The starting design was an 81-residue helical minibinder set against UPF0102 protein KHX55_00645, from Pseudomonadota. All structures and binding effects described here were predicted by computation, and none is an experimental finding.

Target sequence: MNNYHAGHFAEKIARWFLFFKGYRLIAQNYITGRGTNAGEVDLIVCRGKTLVFVEVKKRSSPERAAYAVLPAQQRRIRRAAEVFLAKHPQFKDYNIRFDAFLVCFPCRFLHLISVF

Starting binder sequence: SYIDRQKEIMKEMIEVDEPDFKGIKEVVKDALKRLEKMESEEKKKEFSKNFKEFIDLLGEGQIEKAFKEFIEKLNKLAPKQ

Computed backbone of the complex, before any changes:
Amino acid sequence: MNNYHAGHFAEKIARWFLFFKGYRLIAQNYITGRGTNAGEVDLIVCRGKTLVFVEVKKRSSPERAAYAVLPAQQRRIRRAAEVFLAKHPQFKDYNIRFDAFLVCFPCRFLHLISVF
Amino acid sequence: SYIDRQKEIMKEMIEVDEPDFKGIKEVVKDALKRLEKMESEEKKKEFSKNFKEFIDLLGEGQIEKAFKEFIEKLNKLAPKQ
Repeated sequence: MNNYHAGHFAEKIARWFLFFKGYRLIAQNYITGRGTNAGEVDLIVCRGKTLVFVEVKKRSSPERAAYAVLPAQQRRIRRAAEVFLAKHPQFKDYNIRFDAFLVCFPCRFLHLISVF
Repeated sequence: SYIDRQKEIMKEMIEVDEPDFKGIKEVVKDALKRLEKMESEEKKKEFSKNFKEFIDLLGEGQIEKAFKEFIEKLNKLAPKQ
């Protein structure tokens, strides 16, 4: 399984698992801007009054959140969140959260809440 | 509805083209077939609870337990014809 296919499969697993945890899917593969100002995030979900920006990563074993999402990727995710919130004022009073979802092939998952 | 979204996810699972997913696909395909024939809203709610438990156990890496418990509950809830 190459990285491209592993990423798409991991995103499907994350969407399925989050659905059964009660999250509603708002957006997936949200991309905005270009170059160093580009924003991107794998999943945007919500539960209650919490809007969550989720990065999905394939790993050979579970790892701490601090090492799961590198600073450069954190900046891109935060940029995506800024743009998304500006365009969707219905979420203005929501709590904002940034999560990671680790998929350890074949079937171990770790949802890391509020990792940055 | 929740059950309609659950069916959509089950269809996605069936379409996964990964060798390690074969066992899950076979169980989900059979489960979806039985779910689509269920008429009782009470049975559908119980199915949804059981399927969520199945997914939770899979995510925890308890593969054998997930299959055993889900298949047993599925057979009690909607026996094969």

The binder's first helix lay along an aromatic stretch of target helix. Binder Tyr2 and Arg5 rested on target Phe19, binder Gln6 on Phe20, and binder Ile9 on both rings and Trp16. Binder Glu12 and Met13 also met Trp16, with Glu12 hydrogen bonding to it and forming a salt bridge to target Arg15.

In the following loop, binder Val16 and Phe21 touched target Phe9 and Trp16, Glu18 touched target Met1 and Phe9, and Asp20 touched target Pro106. From the binder's third helix, Phe51, Lys52 and Ile55 gathered around target Phe20, while Gly59 made a backbone-to-backbone hydrogen bond with target Phe109.

## Design 1

In simulations of the complex, the Y2F/I9L/D20N/G59A variant was predicted to bind less favorably than the running best, at this point the starting design. It could not be placed reliably on the target, so its contacts were unknown. Though conservative, all four replacements fell on interface residues. Leucine may have fitted the aromatic cluster differently, or alanine may have disturbed the backbone bond to target Phe109.

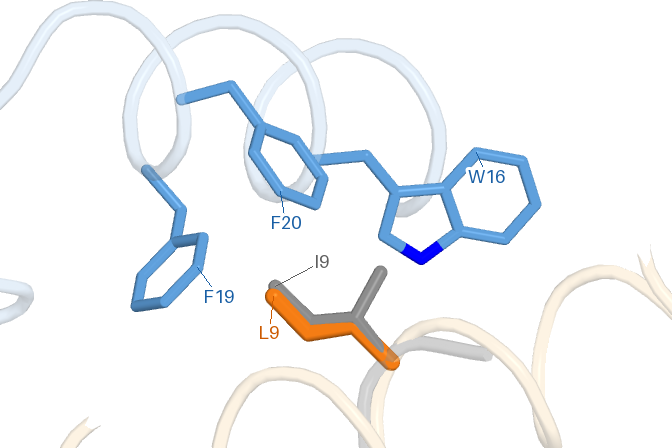
Binder I9L beside target Trp16, Phe19 and Phe20, with the old side chain gray, the new one orange and target residues blue. Each close-up shows one of several predicted models, with close polar atoms joined by dashes; the text goes by what most predictions agree on, which may be fewer bonds.

## Design 2

In this binder, R5M/I9M/M13R/E18R was predicted to reduce binding sharply. No dependable arrangement of the complex emerged. One possible cause was the charged arginine in place of binder Met13, which had offered a nonpolar surface to target Trp16, but the other replacements could have contributed as much.

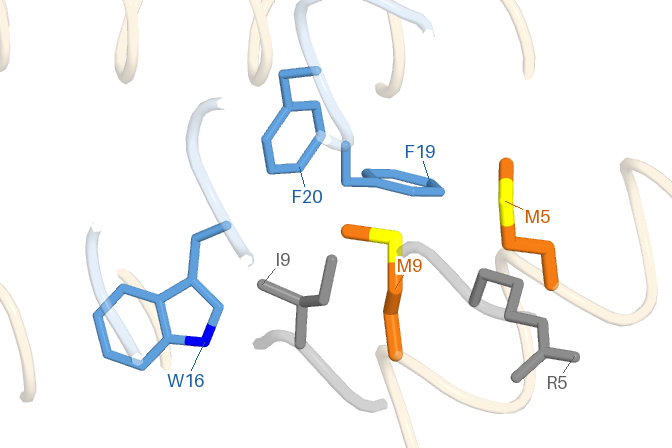
Binder I9M and R5M, overlaid on the earlier design's pose, with target Trp16, Phe19 and Phe20.

## Design 3

The binder bearing Q6R/E12L/E18R/D56Q was expected to stick to the target far worse than the running best. Its position was uncertain, but leucine could make neither the salt bridge to target Arg15 nor the hydrogen bond to Trp16 that binder Glu12 had supplied. That plausibly accounted for part of the loss.

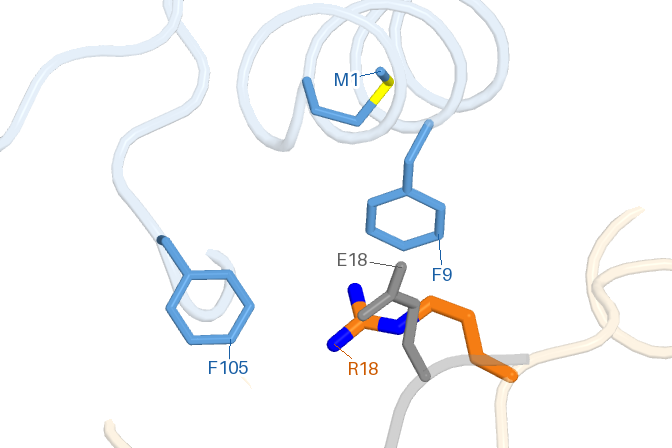
Binder E18R with target Met1, Phe9 and Phe105.

## Design 4

In the modelled complex, the I9W/E12F/M13Y/F51V variant bound much less favorably than the running best, and found no clear seat on the target. Three large rings may have crowded the space around target Trp16. The design also gave up binder Glu12's carboxylate and shortened a side chain that had covered target Phe20.

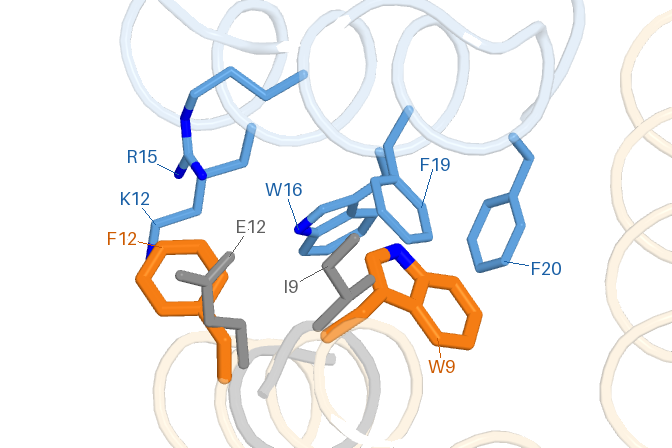
Binder I9W and E12F, superimposed on the earlier pose, with target Lys12, Arg15, Trp16, Phe19 and Phe20.

## Design 5

Y2V alone reduced predicted binding. Binder Tyr2 had lain against target Phe19, and with valine the complex was no longer well defined. A short, branched side chain probably could not replace that ring contact, and valine is also a relatively poor helix former.

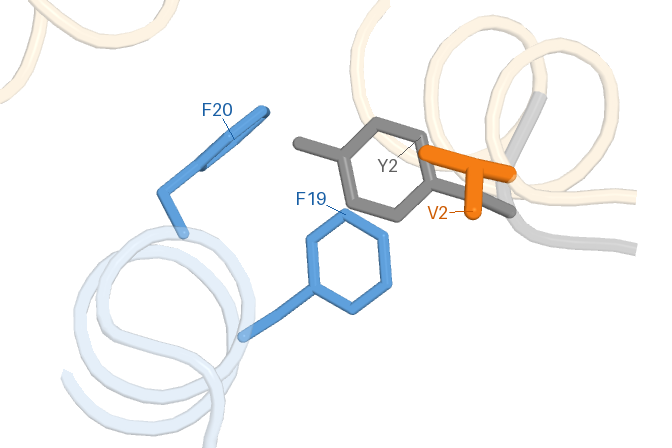
Binder Y2V with target Phe19 and Phe20.

## Design 6

The binder bearing E18Y was predicted to stick far better than the running best. In the binder's loop, glutamate had touched target Met1 and Phe9, whereas tyrosine lay against Phe9 and Trp16. An aromatic ring likely suited these nonpolar neighbors better than a carboxylate, which is costly to shield from water.

Nearby contacts shifted too. Binder Pro19 gained target Phe9 and Phe105, binder Val16 traded Phe9 for Lys12, and binder Phe21 left Phe9 and Trp16. E18Y was carried forward in the new running best.

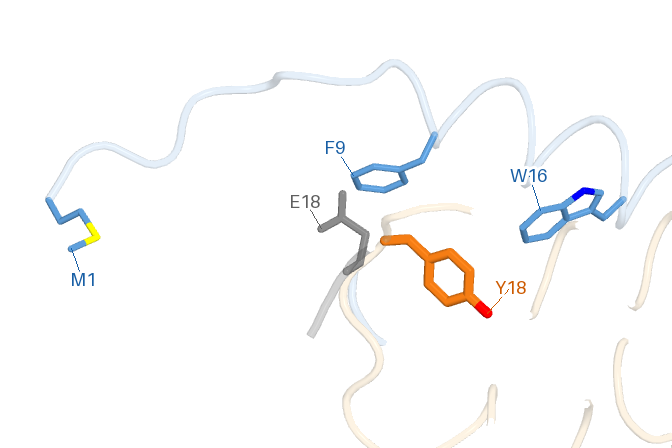
Binder E18Y with target Met1, Phe9 and Trp16.

## Design 7

In simulations, the L58E variant was computed to bind far less favorably than the running best. Binder Leu58, in the third helix, had only grazed target Cys107 and Phe109, yet the variant had no reliable placement. Such light contact did not explain the loss, although a charge here may have upset the binder's own packing.

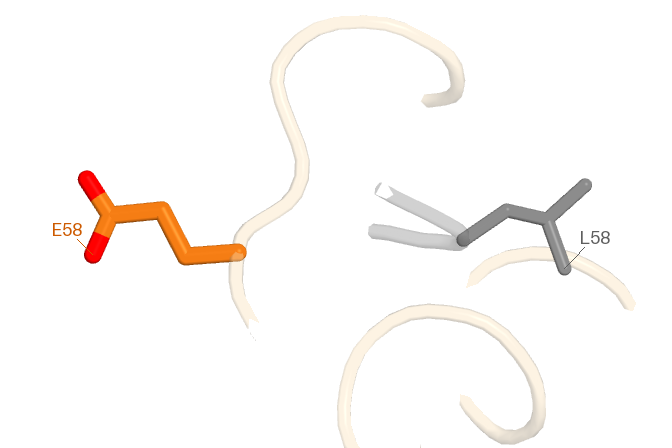
Binder L58E, overlaid on the earlier pose, with no target residue near enough to draw.

## Design 8

In this binder, R5Q lowered computed binding. Glutamine still met target Phe19 from the first helix, and binder Gln6 gained that ring too. Farther away, binder Pro19 exchanged target Phe9 and Phe105 for Tyr4, and Val16 moved from target Lys12 to Phe9. Arginine's longer, positively charged side chain may have been the better partner for an aromatic face.

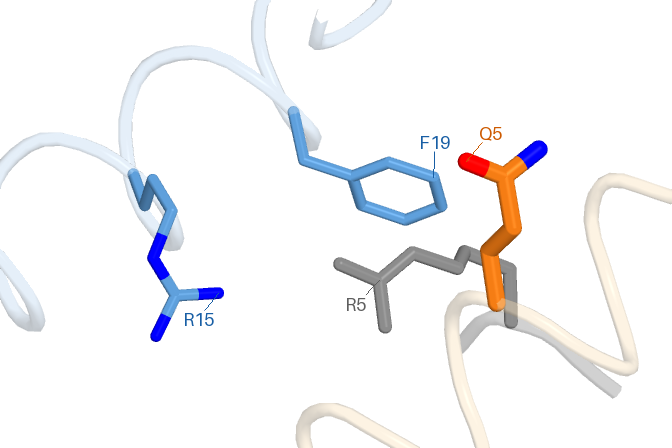
Binder R5Q with target Arg15 and Phe19.

## Design 9

With Q6L, the binder was expected to hold the target less well than the running best. Leucine kept glutamine's contact with target Phe20 but reached no new partner. In the loop, binder Val16 gained target Phe9, while Pro19 lost target Phe9 and Phe105. A more hydrophobic side chain at binder position 6 was apparently not enough in itself.

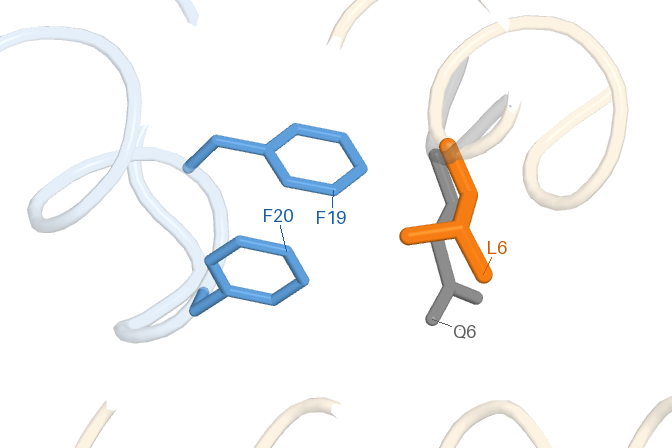
Binder Q6L with target Phe19 and Phe20.

## Design 10

In the modelled complex, the Q6V/P19L/I55L/I63M variant bound more favorably than the running best. Binder Val6 reached target Phe19 as well as Phe20, and binder Leu19 lay on Trp16, whereas proline had met Phe9 and Phe105. Binder Leu55 kept isoleucine's contacts with target Phe17 and Phe20. In the binder's fourth helix, Met63 lost the steady contact that isoleucine had made with target Cys107.

Binder Tyr18 left target Trp16, gaining Val103 and a hydrogen bond to the backbone of Pro106. Binder Val16 and Phe21 lost target Lys12 and Pro106, respectively. The rearranged loop and the added cover on Phe19 may both have helped, but no replacement was isolated. All four joined E18Y in the running best.

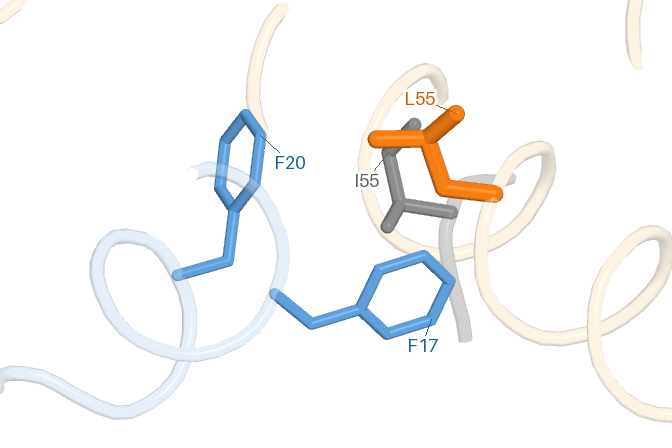
Binder I55L with target Phe17 and Phe20.

## Design 11

V16I/F51M/L58F/E60D greatly reduced predicted binding, and the new contacts could not be established. Binder Val16 had rested on target Trp16 and binder Phe51 on Phe20, while Leu58 and Glu60 had only brushed the target around Cys107. Each replacement kept its nonpolar or acidic character, which suggested a problem of size or shape.

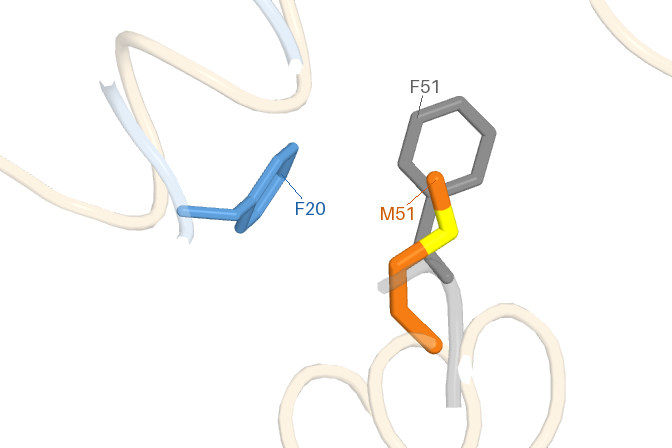
Binder F51M, superimposed on the earlier pose, with target Phe20.

## Design 12

The binder bearing E60W was computed to stick far worse than the running best. At the end of the third helix, glutamate had skimmed target Cys107 and Arg108, and tryptophan did the same while also grazing Leu110. These faint contacts left the size of the loss unexplained. Removing a negative charge near Arg108, or leaving a large ring exposed, may have contributed.

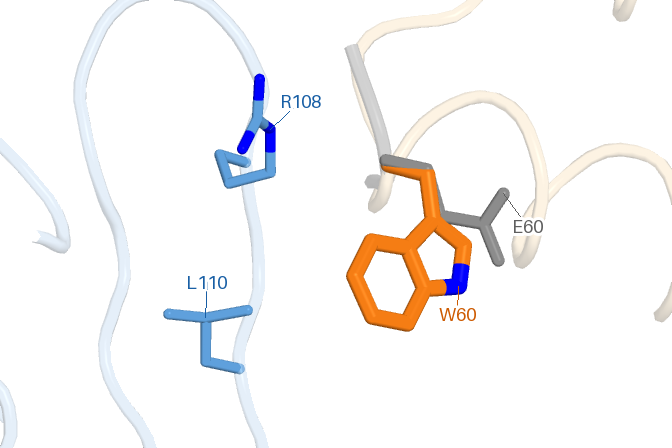
Binder E60W with target Arg108 and Leu110.

## Design 13

In simulations, the D56N variant was predicted to bind about as favorably as the running best. Both side chains made only glancing contact with target Phe17 from the third helix, so the charge seemed to matter little. Binder Lys52 gained a hydrogen bond to the backbone of target Phe20 without evident benefit, and the replacement was not kept.

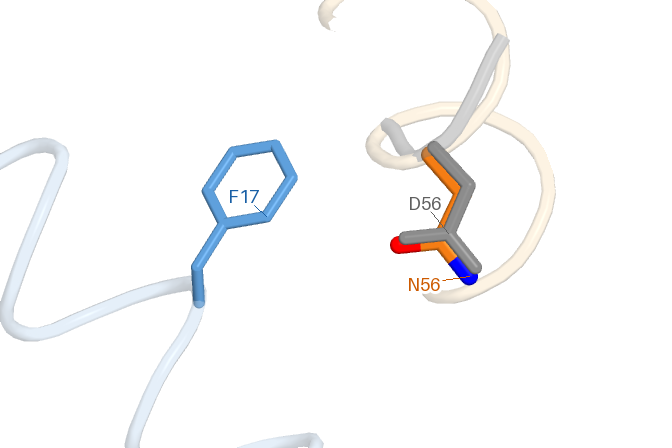
Binder D56N with target Phe17.

## Design 14

In this binder, S48A left predicted binding essentially unaltered. Serine and alanine both sat at the margin of target Phe20, suggesting that this third-helix hydroxyl added little. The running best retained Ser48.

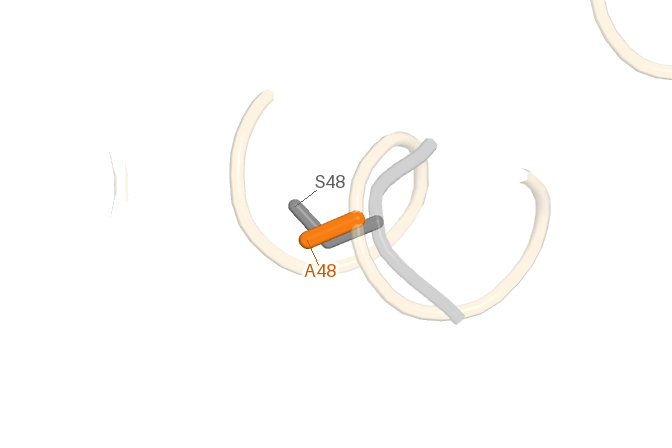
Binder S48A, with no target residue close enough to show.

## Design 15

The binder carrying E12M/V16D/F21K/E60Y was predicted to stick much worse than the running best, and had no trustworthy placement. Methionine removed the carboxylate that had engaged target Arg15 and Trp16. Charges also replaced binder Val16 and Phe21, which had lain against target Trp16 and Cys107, respectively, and a ring again replaced binder Glu60. Any of these could have hurt.

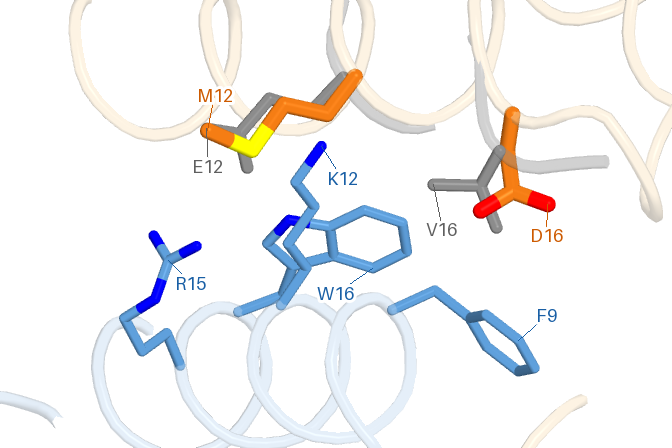
Binder E12M and V16D, overlaid on the earlier pose, with target Phe9, Lys12, Arg15 and Trp16.

## Design 16

When modelled with the target, the Y2F/K52R/L55V/G61A variant bound far less favorably than the running best, leaving its contacts unresolved. Binder Tyr2, Lys52 and Leu55 had between them covered target Phe17, Phe19 and Phe20, and valine may have been too short at position 55. Binder Gly61, in a loop just touching target Cys107 and Arg108, may also have allowed a turn that alanine resists.

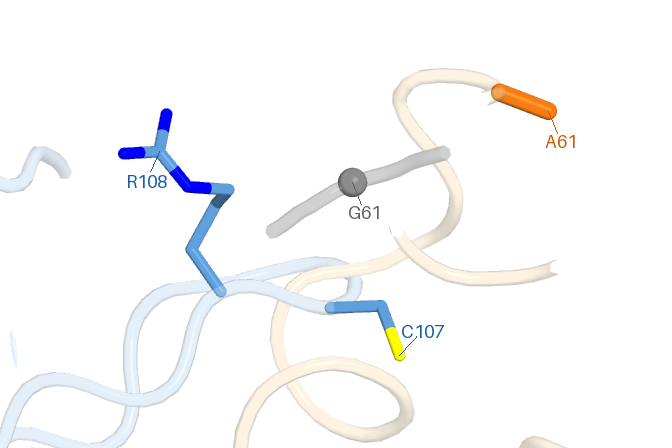
Binder G61A, superimposed on the earlier pose, with target Cys107 and Arg108.

## What the predictions favored

Design 10 was the best overall, carrying Q6V/E18Y/P19L/I55L/I63M relative to the start. It was predicted to bind far better than the starting design, and its interface was modelled with confidence.

Final binder sequence: SYIDRVKEIMKEMIEVDYLDFKGIKEVVKDALKRLEKMESEEKKKEFSKNFKEFLDLLGEGQMEKAFKEFIEKLNKLAPKQ

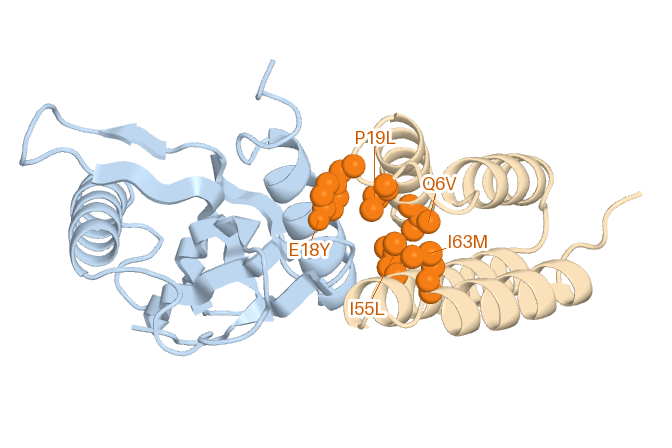
The whole final complex, with the target pale blue, the binder pale orange and side chains that differ from the start as orange spheres.

The predictions favored closely fitted, mostly nonpolar cover for the target's aromatic residues. Binder Tyr2, Arg5, Val6 and Ile9 covered target Phe19, and shortening Tyr2 or Arg5 alone was unfavorable. Binder Phe51, Lys52 and Leu55 helped enclose target Phe20. Binder Ile9, Met13, Val16 and Leu19 surrounded target Trp16.

The clearest single gain came from tyrosine at binder position 18, which ended up against target Phe9, Val103 and Phe105 and hydrogen bonded to the Pro106 backbone. The best design also kept binder Glu12, an acid paired with target Arg15 and Trp16, and binder Gly59, bonded to the backbone of target Phe109, although neither was replaced alone.

Binder positions 48 and 56 tolerated small changes. The predictions argued against leucine at binder position 6, an acid at 58 and tryptophan at 60. Less certainly, since those replacements came in groups, they disfavored large rings in the middle of the first helix and charges in place of the nonpolar residues around target Trp16.